Scientist: The target is a nuclear transport factor 2 family protein from a Gammaproteobacteria bacterium.

Target sequence: MSDAQDIKNTIKLYFDSMFESDPDKARAAFHREAKITGYTADGLIEMTVIEFAGFIASQPSAKAAGAEPFLETVWLNIAGDTAVALIRDDYIGNRYLDTLSLLKCENKWLIYNKLFHIEGPAK

Starting minibinder: ESFFFFYFFASLPGKSEKQVYKEFKKFVKQVLKKIEEKGFSKEEIEEIYNFMLKKFKKYLKKREEKQ

This is the structural model for those sequences.
């Protein structure tokens, strides 16, 4: 399977963790040293993977509620064992624009940093 | 359903400081119970609790500055 397809699979796993409220999928999609960072109305937020997974686990499942999923890859750039992706996704009523950095670790692509921007309400 | 921070903090304007603290304790209890049910370890639960407390303290400081 190509690096591009492997990266897209990891991004889908990350999205599914939120859409399904499944913290184990988040643990699997992220490098364990990863950070999730962005601005909210309350200022800068910086989370570890465990904190992000806990947040996910505490939310009701959008999938179980019958919500419409939204995940879009805007662009992807691969440089050897590193990659950067810009994606859009809906989560808990908001549309996010995420810059993701990824690393290839032991033949698995893992998200190393998520830098999010809240674009506004989900459609 | 409730969100971890976005809607929790949005629900607090107009409430007394005593009620804000009471609501935070209730919210934490719900979150920690949920993550415990999903198999988070005691160490992981403590990390998440400390993160929640840090965000709440930041909220209280901002609330005080706006008075």
């Amino acid at each position: 399977m190509s690096d591009a397809q492997d990266i897209k699979n990891t991004i889908k796993l990350y999205f599914d963790s939120m859409f399904e409220s499944d913290p184990d999928k988040a643990r699997a999609a992220f490098h364990r040293e990863a950070k999730i960072t962005g601005y909210t109305a309350d200022g800068l937020i910086e989370m570890t993977v465990i904190e992000f997974a806990g947040f996910i686990a505490s939310q009701p499942s959008a999938k179980a509620a019958g919500a419409e999923p939204f995940l879009e890859t805007v662009w992807l750039n691969i440089a050897g064992d590193t990659a950067v992706a810009l994606i859009r996704d809906d989560y808990i009523g908001n549309r996010y624009l995420d810059t993701l950095s990824l690393l290839k670790c032991e033949n698995k692509w893992l998200i190393y940093n998520k830098l999010f921007h809240i674009e506004g309400p989900a459609k | 359903e409730s969100f971890f921070f976005f809607y929790f903090f949005a629900s607090l304007p107009g409430k007394s400081e005593k009620q804000v603290y009471k609501e935070f304790k209730k919210f934490v209890k719900q979150v920690l119970k949920k993550i415990e049910e999903k198999g988070f370890s005691k160490e992981e639960i403590e990390e998440i609790y400390n993160f929640m407390l840090k965000k709440f303290k930041k909220y209280l400081k901002k609330r005080e500055e706006k008075q």

Colleague: None of these binders has been made or tested; all structures and binding effects are predictions.

Scientist: What happens with binder mutations F40L and E44L? F40 rests against target P23, A53, G54 and A57, while E44 touches target I50 and forms a salt bridge with R27.

Colleague: A large predicted loss, with no reliable binding arrangement. Leucine offers less surface than phenylalanine and cannot pair with arginine, so either mutation could be responsible.

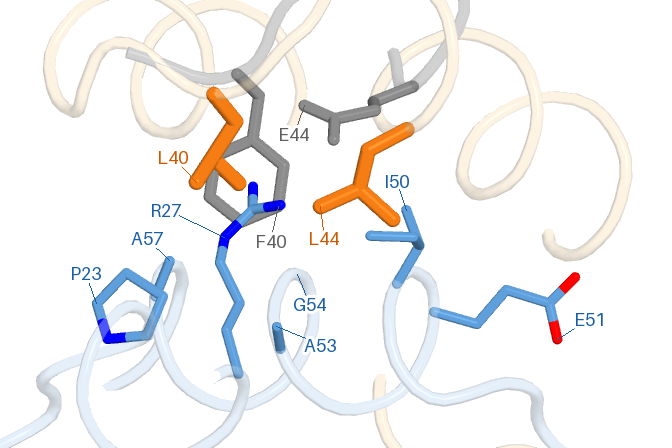
F40L and E44L overlaid on the earlier pose near target P23, R27 and I50, with old side chains gray, new ones orange and target residues blue. These views use one predicted model apiece and draw its polar contacts as dashes; the discussion ignores those that don't recur across predictions.

Scientist: And E1F, F4E, F40D and K58E? Besides F40's contacts, F4 touches target F55, K58 grazes target D42 and L44, and E1 has no stable partner.

Colleague: The calculation strongly disfavors this variant and cannot place it confidently. Carboxylates probably suit neither phenylalanine's nonpolar surroundings.

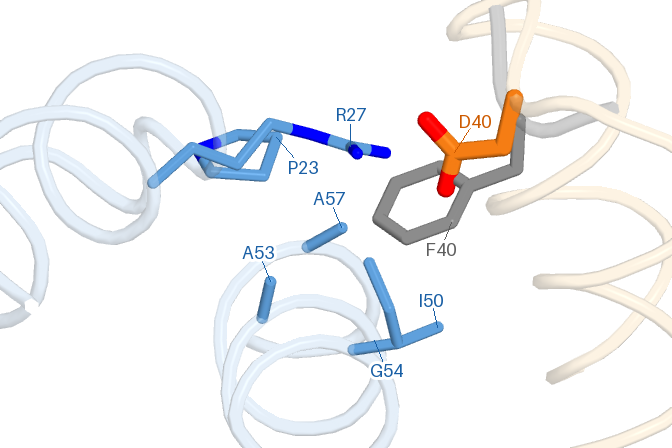
F40D overlaid on the earlier pose near target P23, A53 and A57.

Scientist: What about K38F, F40Y, E44W and I48L? Alongside F40 and E44, K38 hydrogen-bonds to the target backbone at S21 and A57, and I48 touches target I50.

Colleague: The modelled interface deteriorates sharply, leaving no trustworthy pose. The aromatics at 38 and 44 cannot reproduce the original polar interactions, which may contribute.

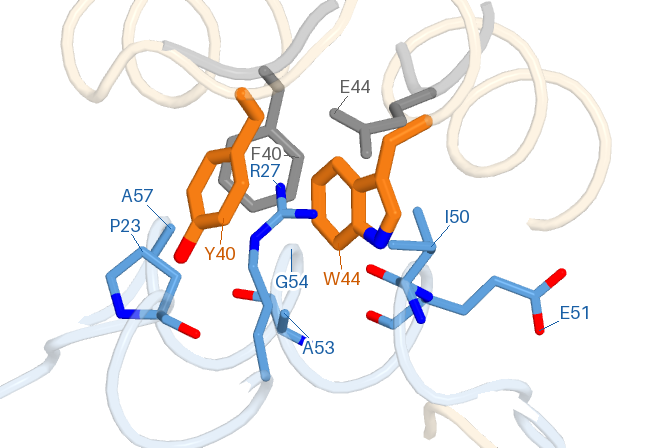
F40Y and E44W overlaid on the earlier pose near target P23, R27 and I50.

Scientist: Suppose F40Y comes with E1D, F6Y and E47D? F6 touches target T40, and E47 hydrogen-bonds to target T48, beside I50 and E51.

Colleague: A large predicted loss, and the placement is uncertain. Even these conservative mutations might bury hydroxyls or shorten a hydrogen bond partner too much.

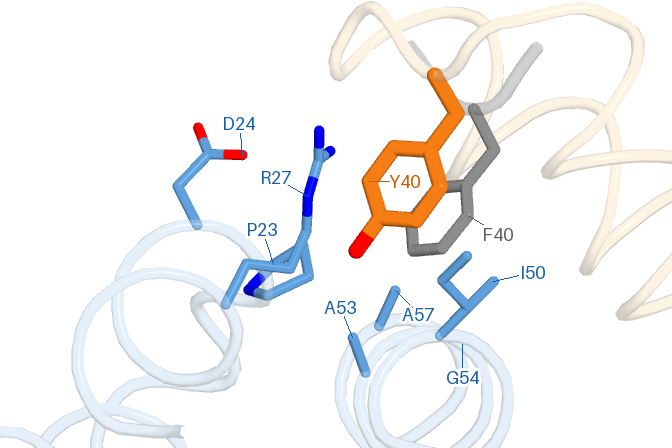
F40Y near target P23, D24 and R27.

Scientist: And F40Y with F3H, Y7L and I48W? F3 contacts target Q59, Y7 brushes target I92, and I48 meets target I50.

Colleague: Strongly disfavored, without a dependable pose. F40Y recurs in these losses but never alone, so its share is unknown.

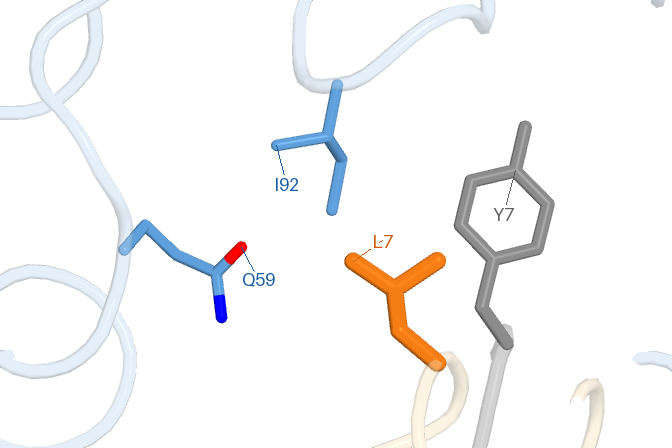
Y7L overlaid on the earlier pose near target Q59 and I92.

Scientist: How about F4N and K55R? F4 lies against target F55, while K55 touches target I45 and hydrogen-bonds to the backbone of L44.

Colleague: The modelled interface improves, and this becomes the running best. R55 keeps those contacts and adds a salt bridge to target D42, plausibly through arginine's longer reach. N4 touches target I92, and binder F6 gains target I45, M47 and F55. Either mutation could drive the gain.

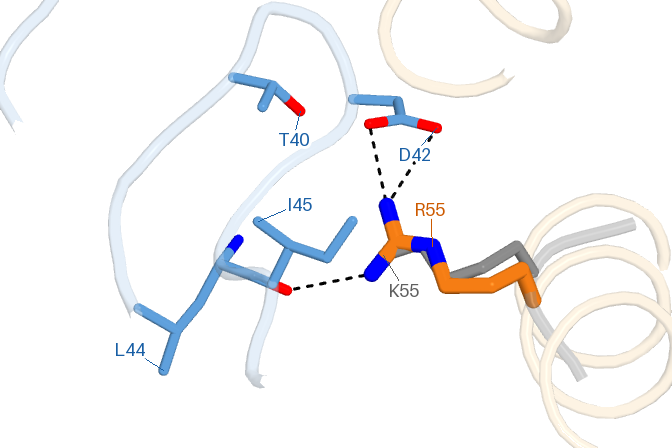
K55R beside target D42, L44 and I45.

Scientist: From there, F40E and E47F? These replace the ring by target P23 and the hydrogen bond to target T48.

Colleague: A large predicted loss. The binder shifts, neither new residue holds a contact, and F6 loses target M47, F55 and F116. Swapping charged and nonpolar character probably mismatches both sites.

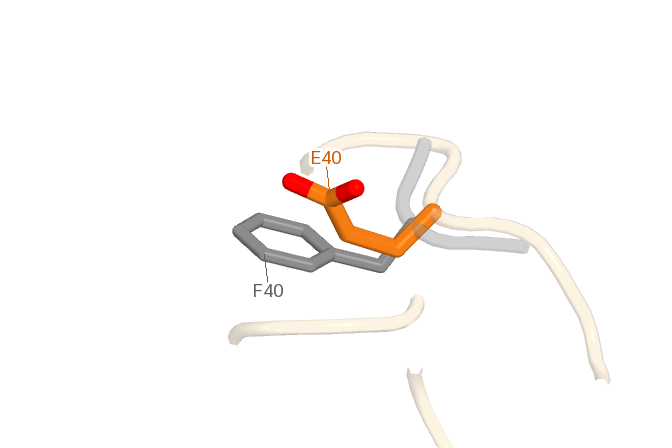
F40E with the old binder overlaid on the new pose, and no target residue close enough to draw.

Scientist: What of E47D and F51L? E47 bonds to target T48, and F51 covers target I45, M47 and E51.

Colleague: The calculation disfavors them heavily. D47 loses the hydrogen bond and only skims target E51, while L51 trades target I45 and M47 for F55. Both side chains may be too small for their original partners.

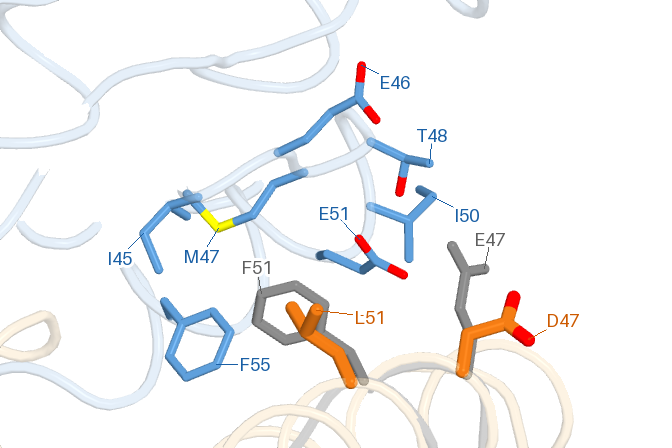
F51L and E47D near target I45, M47, T48 and E51.

Scientist: And N4A with E44P? N4 touches target I92, and E44 pairs with target R27.

Colleague: The predicted loss is large, and no convincing pose emerges. Proline removes the charge and may distort the binder's third helix.

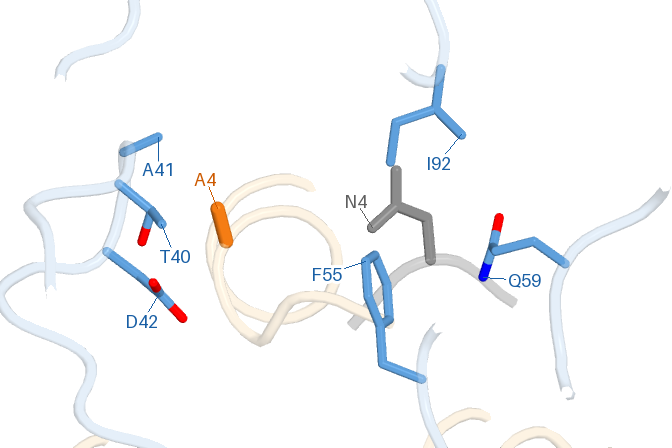
N4A overlaid on the earlier pose near target F55, Q59 and I92.

Scientist: What about F9L and F51H? F9 sits against target D42, and F51 against target I45, M47 and E51.

Colleague: The modelled interface deteriorates badly. L9 retains D42. H51 hydrogen-bonds to target E51, but both it and binder F6 lose target I45 and M47. The polar bond apparently cannot replace that hydrophobic packing.

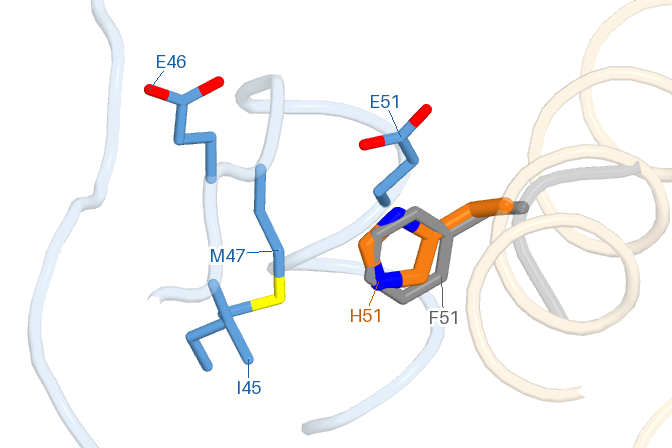
F51H near target I45, M47 and E51.

Scientist: Suppose F9L comes with F3L, V20S and Y59K? F9 meets target D42, F3's backbone hydrogen-bonds to target Q59, and V20 and Y59 lack steady partners.

Colleague: A predicted gain, making this the running best. K59 adds a salt bridge to target D42, a plausible but unisolated cause. L3 and L9 keep their contacts, and S20 makes none, though binder F51 loses target I45. F9L's presence here suggests F51H caused the previous loss.

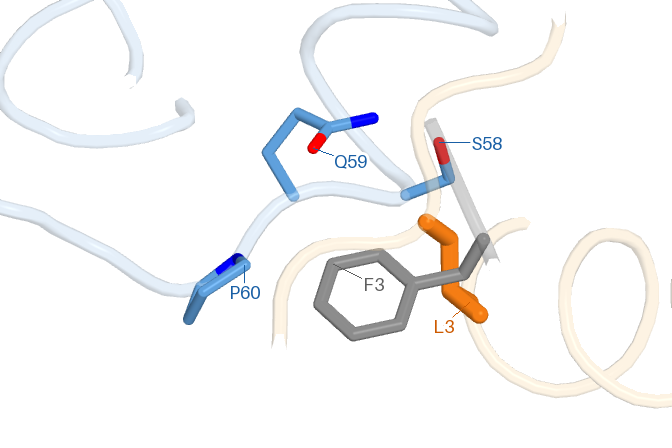
F3L beside target S58, Q59 and P60.

Scientist: Next, F6L and I48F? F6 spans target T40, I45, M47 and F55, while I48 touches target I50 and G54.

Colleague: Strongly disfavored by the calculation. L6 has no lasting contact, F48 turns toward target E51 and F55, and binder L3 and Y7 lose hydrogen bonds to target Q59 and N94. Leucine may underfill the space, or F48 may displace the binder.

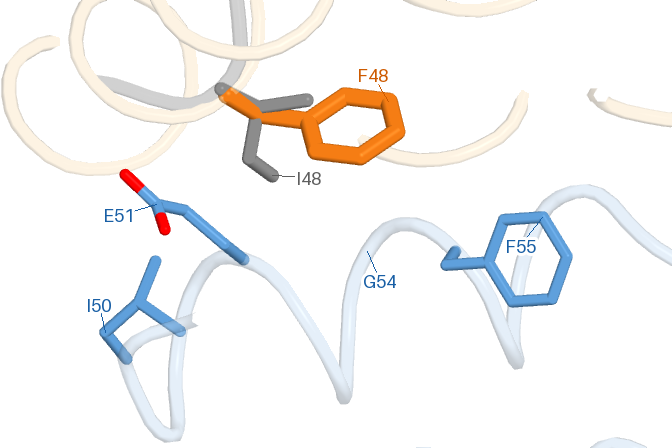
I48F near target I50, E51, G54 and F55.

Scientist: And V31T, F40R, E47N and R55Q? V31 touches target S58, F40 target P23, E47 target T48, and R55 target D42.

Colleague: A large predicted loss, with the binder's position unresolved. Glutamine cannot form R55's salt bridge, and arginine probably fits F40's nonpolar site poorly.

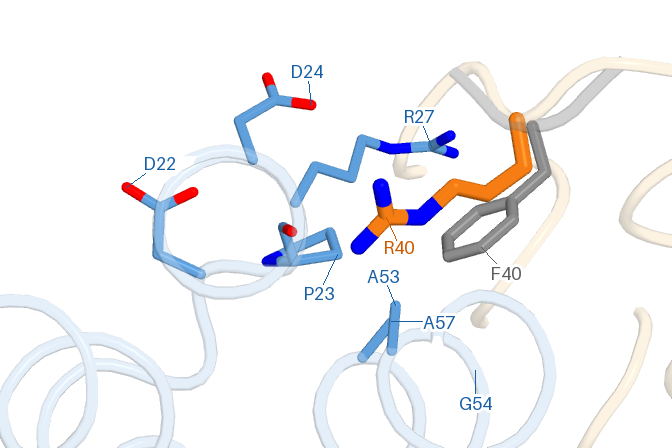
F40R overlaid on the earlier pose near target P23, D24 and R27.

Scientist: What about L9N, F40E, F51R and K59Y? L9 and K59 contact target D42, F40 target P23, and F51 target M47 and E51.

Colleague: The modelled interface deteriorates severely, yielding no credible pose. Charges replace two contacting rings and a salt bridge partner disappears, any of which might matter.

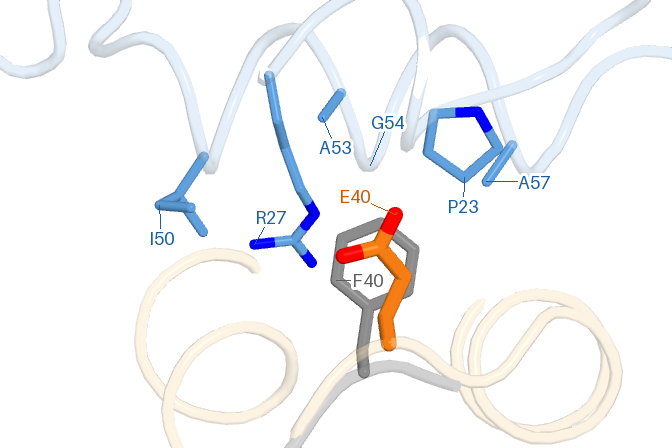
F40E overlaid on the earlier pose near target P23, A53 and A57.

Scientist: How do L3H, F5I, E47R and K59R fare? L3 bonds to target Q59, F5 grazes target F55, and K59 pairs with target D42. E47 bonds to target T48 but sits near the like-charged E51.

Colleague: A predicted loss, though a milder one. H3 adds a hydrogen bond to target S58's backbone, I5 meets target F55, and R59 keeps the salt bridge. But R47 touches only target I50, and Y7 loses target N94. The lost hydrogen bonds may outweigh any relief of repulsion.

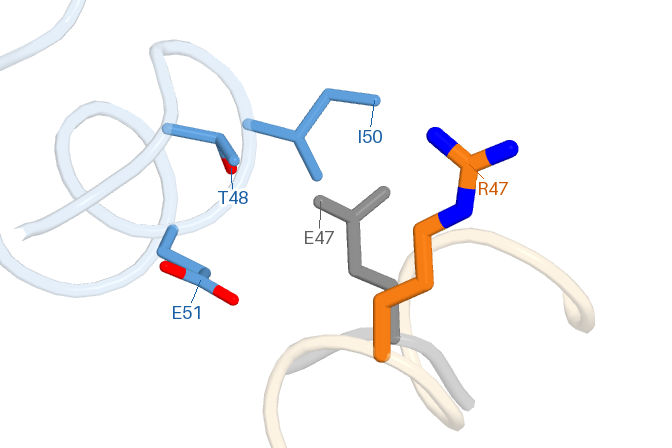
E47R near target T48, I50 and E51.

Scientist: And K29R with I35L? K29 has no regular target contact, and I35 lies against target G54.

Colleague: The prediction is essentially unchanged, so the running best stays. R29 remains unengaged and L35 still meets G54, which seems to accept either aliphatic shape.

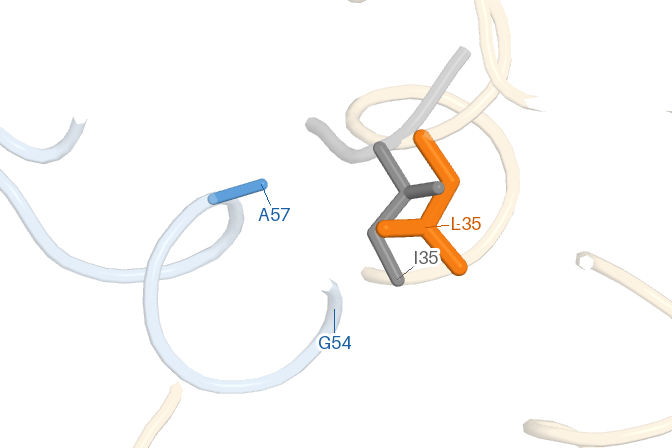
I35L beside target G54 and A57.

Scientist: What about S2Q, F6L, F40M and E44D? S2 skims target Q59 and P60, F6 and F40 cover their nonpolar patches, and E44 pairs with target R27.

Colleague: The calculation strongly disfavors this variant. Q2 reaches target P60 and I92, and D44 keeps the salt bridge, but L6 retains only target T40 and M40 loses target A57. Reduced nonpolar coverage is a likely explanation.

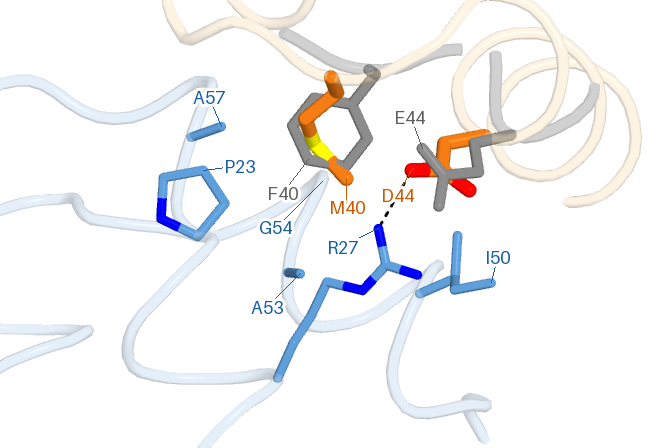
F40M and E44D near target P23, R27 and A57.

Scientist: Which design comes out best overall?

Colleague: The one carrying F3L, F4N, F9L, V20S, K55R and Y59K, which has a confidently modelled interface and a predicted gain over the start.

Final sequence: ESLNFFYFLASLPGKSEKQSYKEFKKFVKQVLKKIEEKGFSKEEIEEIYNFMLKRFKKKLKKREEKQ

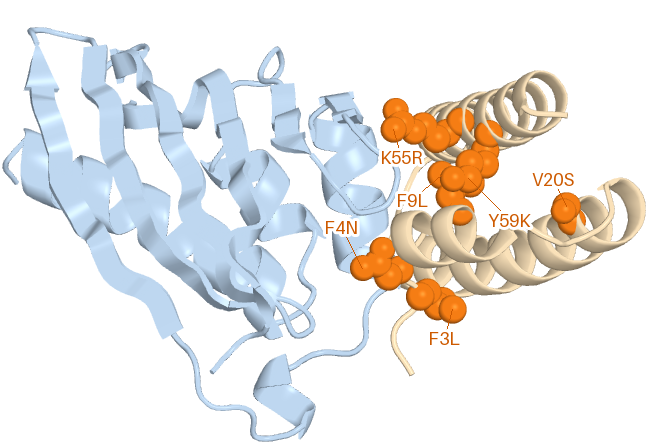
The final complex, with the target pale blue, the binder pale orange and the mutated side chains as orange spheres.

Scientist: So what does this target want from a binder?

Colleague: The predictions favor phenylalanine at binder 6, against target I45, M47 and F55; at 40, against target P23, A53, G54 and A57; and at 51, against target M47 and E51. They favor positive side chains at 55 and 59 for target D42, an acid at 44 for target R27, and glutamate at 47 for target T48. The better designs also retain K38's bonds to the target backbone and I48 against target I50, while position 35 accepts isoleucine or leucine.

The predictions argue against shrinking those three rings, making them polar or charged, or giving up the salt bridges and the T48 hydrogen bond. Because every variant combines mutations, each single-position preference remains an inference.